How do you grip a surface where aromatic rings lie among charged side chains? The rings offer a binder something to bury, but any polar group that loses its water needs a new partner. That is the problem posed by our target, a tetratricopeptide repeat protein from Bacillaceae.

Here is the target: MNRYEESYHLYDEGMVRFENGDYPSSLNCFLKSCELNEHFKTYSRIGECLTKLGKQNESVTYMKKAFELNPNNDKVSLQYSEALIMSGNIIRAREILIRLIDRNSSYKPAKIVLDKISRLNK

And here is our starting minibinder, 76 residues long: MFEDLSPEERRRRIQRIADDIVAKGEDPSPERKRELRELLRAQYGEAGEDILIRILVGAQYSKLDPDTDDTFRLPQ

Every structure and outcome we discuss is a model's prediction, plausible but untested by experiment.

The binder's third helix lies along target Y4, Y8 and Y11, and the following loop reaches target K41, R45 and N73. Each step edits the template, meaning the best design so far.

## Step 1: V57I and Y61T

We begin in helix 3, where V57 rests on target Y4, while Y61 hydrogen-bonds to target S7 and nestles against Y8, Y11 and H39. With V57I and Y61T, predicted affinity falls sharply. The model cannot place the binder reliably, and we cannot separate the two edits.

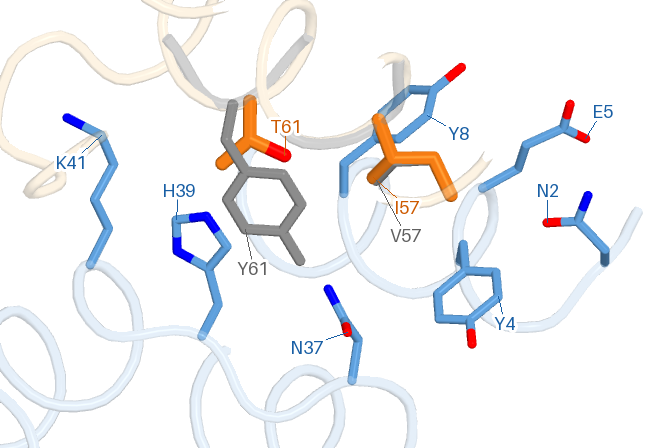
V57I and Y61T overlaid on the earlier pose, with old side chains gray, new ones orange, and target residues, including Y4, Y8 and H39, blue. Here and below, any dashes link polar atoms that lie close in one sampled model; only those that persist from model to model count as bonds in the text.

## Step 2: Y61N

Now Y61N alone replaces the ring beside target S7 and Y8 with a small amide. This scores far below the template. No dependable pose emerges, perhaps because asparagine is too short and polar for this space.

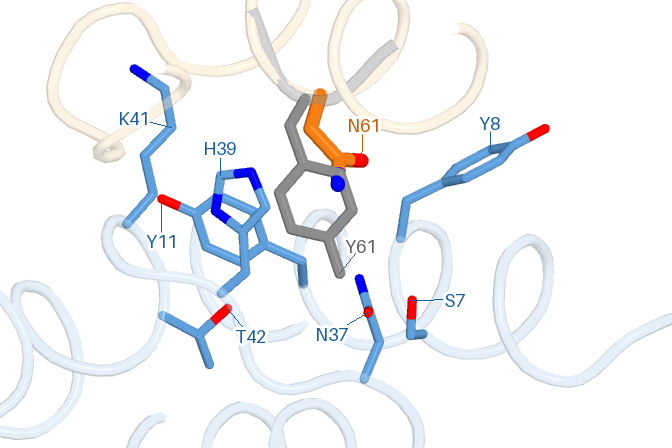
Y61N overlaid on the earlier pose, near target S7, Y8 and Y11.

## Step 3: Y61F

Y61F keeps the ring and removes only the hydroxyl that bonds to target S7. By the model, this variant is far less likely to bind. The lost bond may contribute, but without a trustworthy pose the cause stays open.

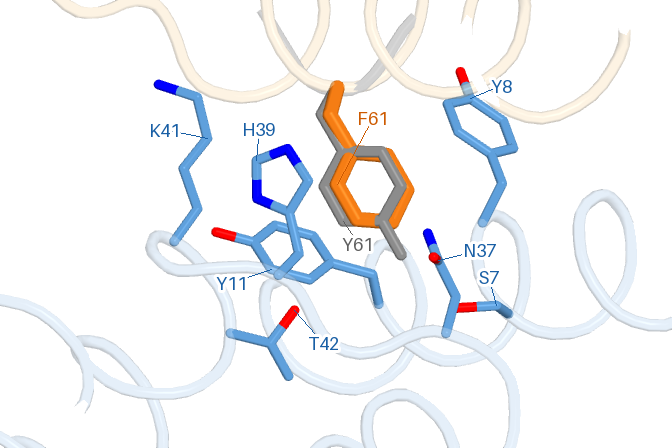
Y61F beside target S7, Y11 and H39.

## Step 4: D67Q

In the loop, D67 hydrogen-bonds to target N73, and D67Q makes it longer and neutral. Predicted affinity hardly moves, so the template stays. Q67 only grazes target R45, E48 and K75, while binder T68 gains a hydrogen bond to target K41. Gains and losses along the loop may cancel.

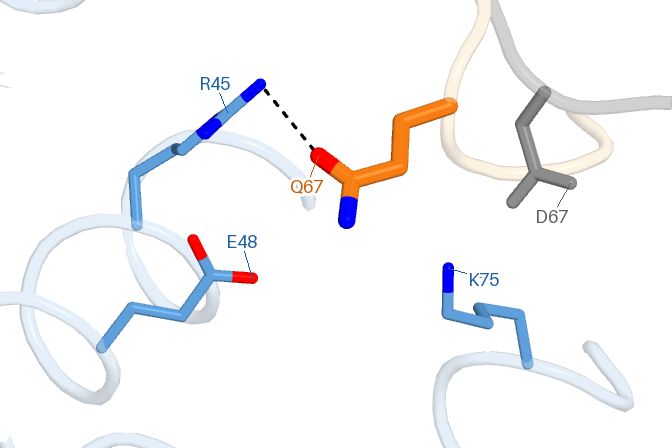
D67Q near target R45, E48 and K75, with the old binder overlaid on the new pose.

## Step 5: V57A and D67N

V57A trims the side chain lying on target Y4, and D67N neutralizes the partner of target N73. The pair is expected to help, and both edits enter the template. A57 now meets target Y8, while N67 merely brushes target K41 and K75. A smaller side chain may seat the helix better, though either edit could be responsible.

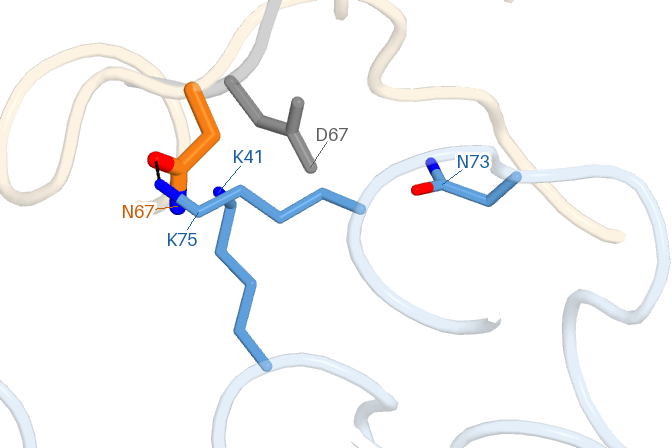
D67N with target K41, N73 and K75.

## Step 6: L64H

At the end of helix 3, L64 leans on target Y8 and D12. With L64H, the design is predicted to bind much more weakly. Histidine hydrogen-bonds to target D12 and touches Y11 and M15, but binder D65 loses its hold on those last two. The new bond seems to come at a neighbour's expense.

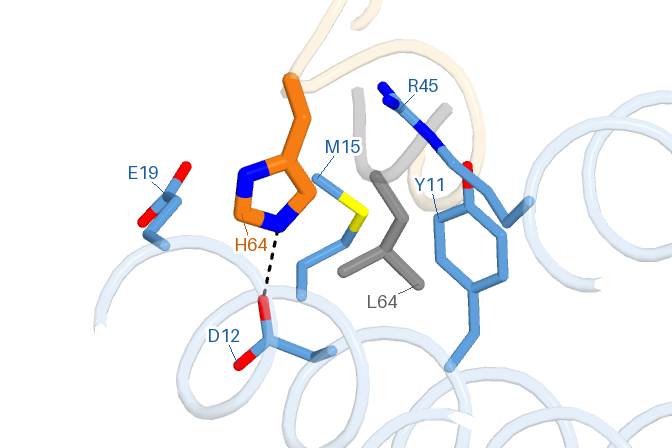
L64H near target Y11, D12 and M15, with the old binder overlaid on the new pose.

## Step 7: Y61F

We try Y61F on the updated template, where the tyrosine still bonds to target S7. Predicted affinity drops steeply, and again the binder finds no reliable placement. The edits at 57 and 67 evidently do not make phenylalanine acceptable.

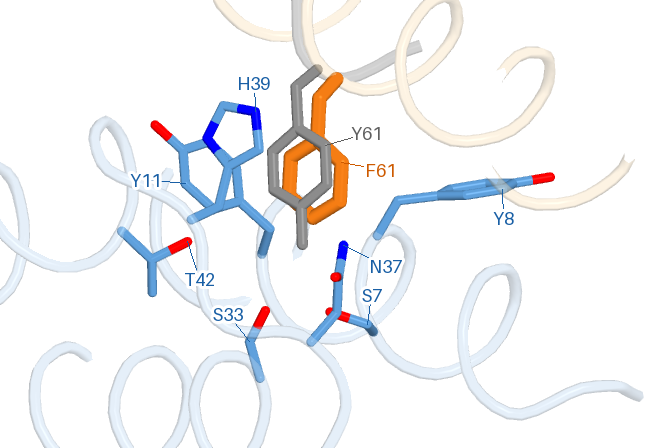
Y61F among target S7, Y8, Y11 and S33.

## Step 8: N67D and R73A

N67D restores the acid near target K41 and K75. R73A shortens a loop arginine that touches target L69 and bonds to the backbone of target E68. The variant scores level with the template and is not kept. D67 settles against target K75, while A73 scarcely reaches target L69. Either the arginine matters little or the edits offset each other.

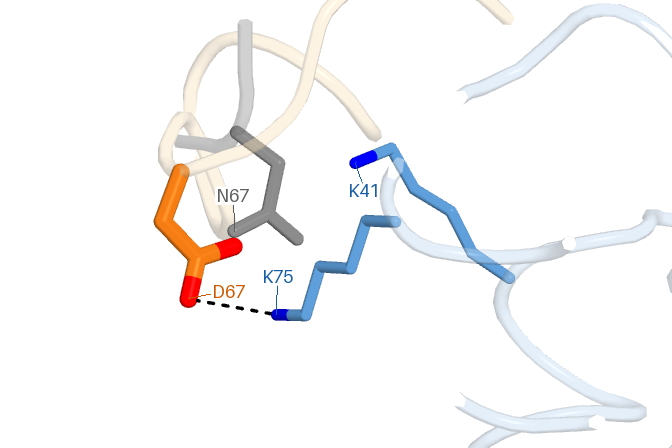
N67D near target K41 and K75.

## Step 9: I53M

Back in helix 3, I53 sits against target Y4. I53M is predicted to bind more tightly, and we carry it forward. Methionine touches the same ring, and binder Y61 gains a hydrogen bond to target S33. An unbranched, flexible chain may let the helix settle more comfortably.

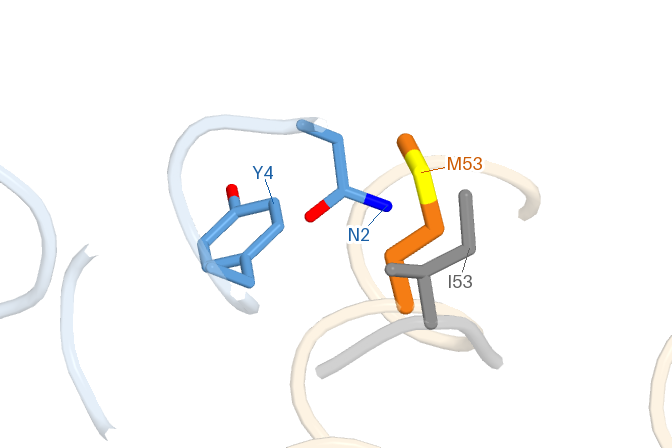
I53M beside target N2 and Y4.

## Step 10: Y61M and D69N

Y61M replaces the tyrosine bonded to target S7 and S33, and D69N neutralizes a loop residue whose backbone bonds to target N73. Predicted affinity is essentially unchanged, and the template stands. M61 loses the hydroxyl's bonds but still contacts target Y8, Y11 and H39, adding a backbone bond to K41. Binder N69 keeps its backbone bond.

So the hydroxyl is dispensable, at least alongside D69N. Perhaps methionine adapts to this space in a way that rigid phenylalanine cannot.

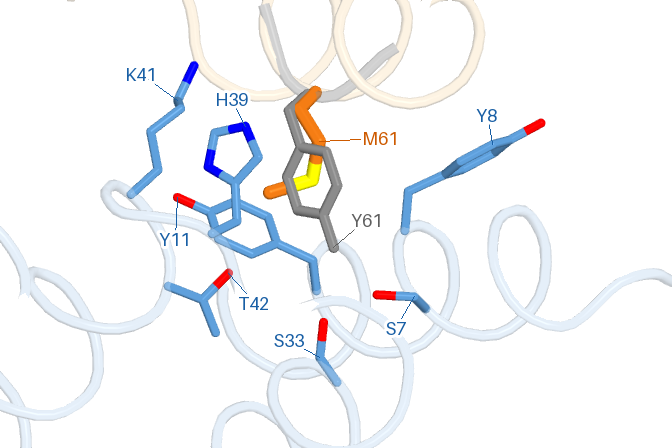
Y61M among target Y8, Y11, H39 and K41.

## Step 11: M53F and R54S

M53F and R54S enlarge one helix residue lying on target Y4 and shrink another. Together they are expected neither to help nor to hurt, and we keep neither. Both new side chains still reach that ring, suggesting that this patch accepts varied shapes.

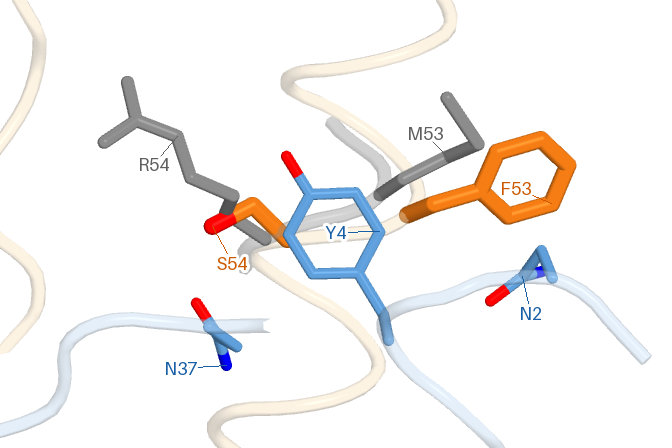
M53F and R54S around target Y4.

## Step 12: G58E and D69Q

G58E adds a side chain where helix 3 only skims target H39. D69Q puts a longer, neutral amide where the loop backbone bonds to target N73. Predicted affinity rises, and this becomes the template.

E58 now lies against target H39 and hydrogen-bonds to it. Q69 contacts target N73 and bonds to both the backbone and side chain of target D74. An amide can donate hydrogen bonds to an acid that aspartate would repel, so either edit, or both, could explain the gain.

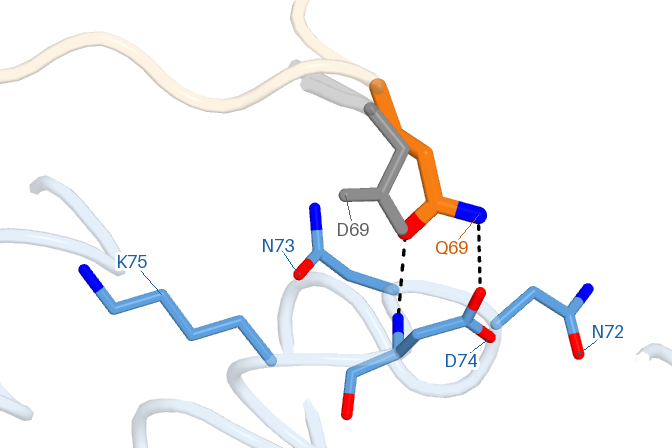
D69Q beside target N73 and D74.

## Step 13: E58R and Q69D

E58R reverses the charge next to target H39, while Q69D returns an acid to the position gripping target D74. The result scores far below the template. R58 still bonds to target H39, but D69 retains only a backbone bond to target N73, and binder D70 loses its salt bridge to target K41. The loosened loop is a plausible cause, though arginine may share the blame.

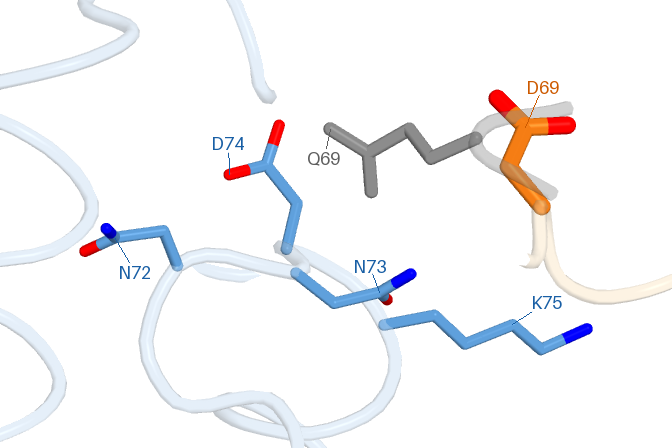
Q69D against target residues N72 through K75.

## Step 14: Y61E and D70L

Y61E puts a charge amid target Y8, Y11 and H39, and D70L removes the loop's salt bridge to target K41. These edits are expected to hurt badly. The model offers no credible pose. Burying an acid and breaking an ion pair could each be costly.

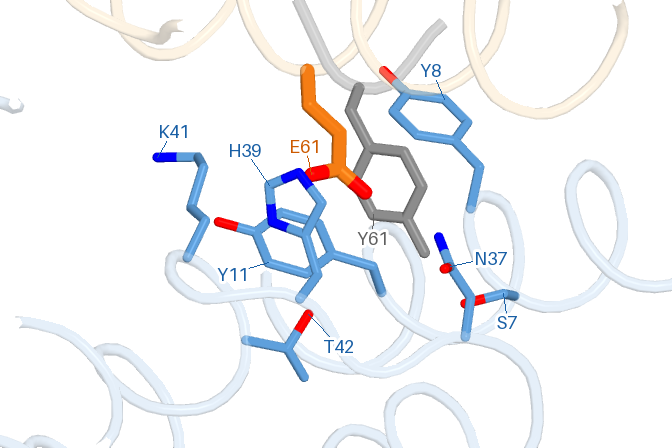
Y61E among target Y8, Y11 and H39.

## Step 15: L64Q and D65S

L64Q makes the contact with target Y8 and D12 polar. D65S shortens the loop acid that bonds to target Y11, touches M15 and pairs with R45. Predicted affinity falls. Q64 trades target Y8 for Y11, and S65 hydrogen-bonds to target Y11 and R45 but loses M15. Neutral hydrogen bonds may not repay the lost salt bridge and nonpolar contact.

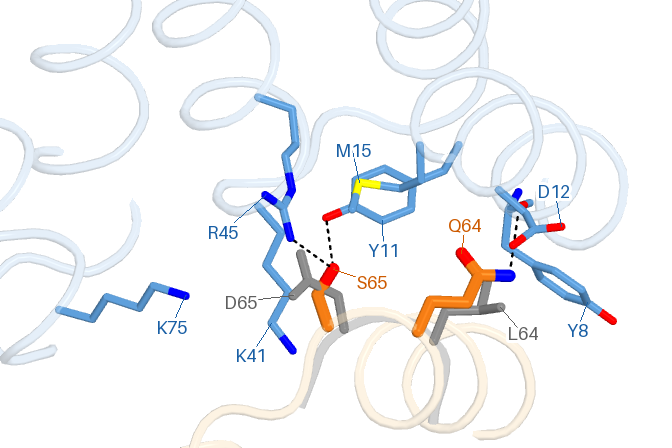
L64Q and D65S near target Y11, D12 and R45.

## Step 16: D50A and L64I

D50A removes a hydrogen bond from helix 3 to target Y4, and L64I moves the branch point of the side chain on target Y8 and D12. The model finds this design much less likely to bind. I64 keeps those partners and adds target Y11, but A50 makes no lasting contact, and binder M53 slips off target Y4. That points toward D50A without isolating it.

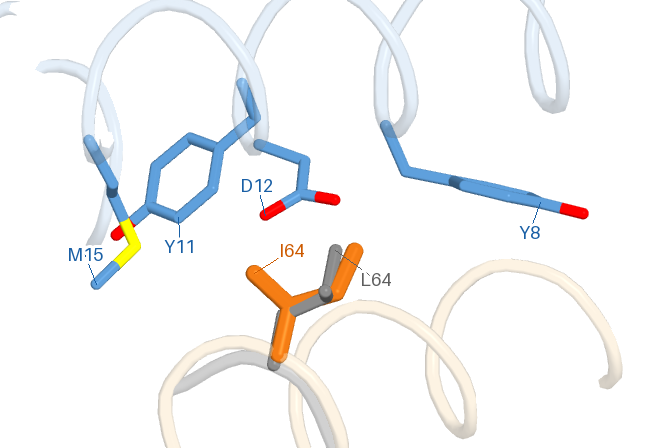
L64I beside target Y8, Y11 and D12.

## Step 17: Q69K

Q69K places a positive charge where glutamine bonds to target D74. The variant is predicted to bind more weakly. Lysine forms no salt bridge and only brushes target N73, suggesting that the amide's geometry matters more here than opposite charge.

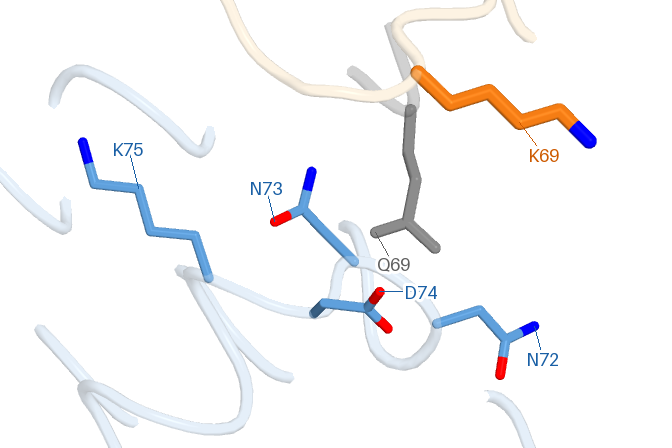
Q69K near target N73 and D74.

## What the target asks for

The best design is the template from step 12, carrying I53M, V57A, G58E, D67N and D69Q. Its predicted affinity is far above that of the start.

Here is its sequence: MFEDLSPEERRRRIQRIADDIVAKGEDPSPERKRELRELLRAQYGEAGEDILMRILAEAQYSKLDPNTQDTFRLPQ

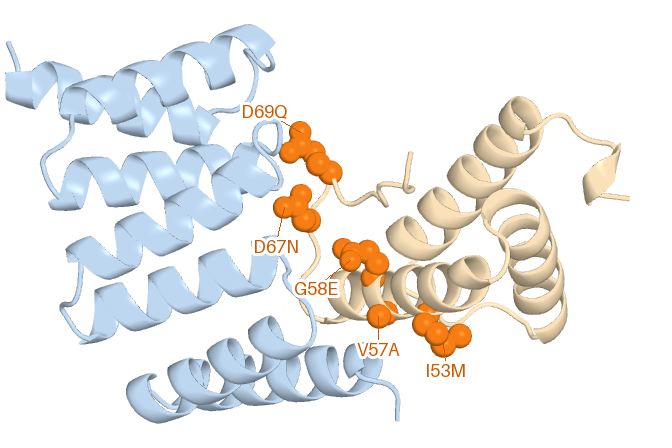
The final complex, with the target pale blue, the binder pale orange, and side chains that differ from the start as orange spheres.

Along helix 3, the predictions favor covering target Y4 and Y8 with a hydrogen-bonding aspartate at binder position 50, a flexible hydrophobe at 53, alanine at 57 and leucine at 64. They favor glutamate at 58, facing target H39, and tyrosine at 61, where methionine is the only tolerated replacement tried, and that alongside D69N.

In the binder's loop, they favor acids at 65 and 70 for target R45 and K41, and neutral amides at 67 and especially 69 for target N73 and D74. Several of these preferences rest on paired edits, so hold them loosely.

The model argues against short polar residues, glutamate or phenylalanine at binder position 61, histidine at 64, and a charge at 69. And when you add a hydrogen bond, check what its neighbours give up.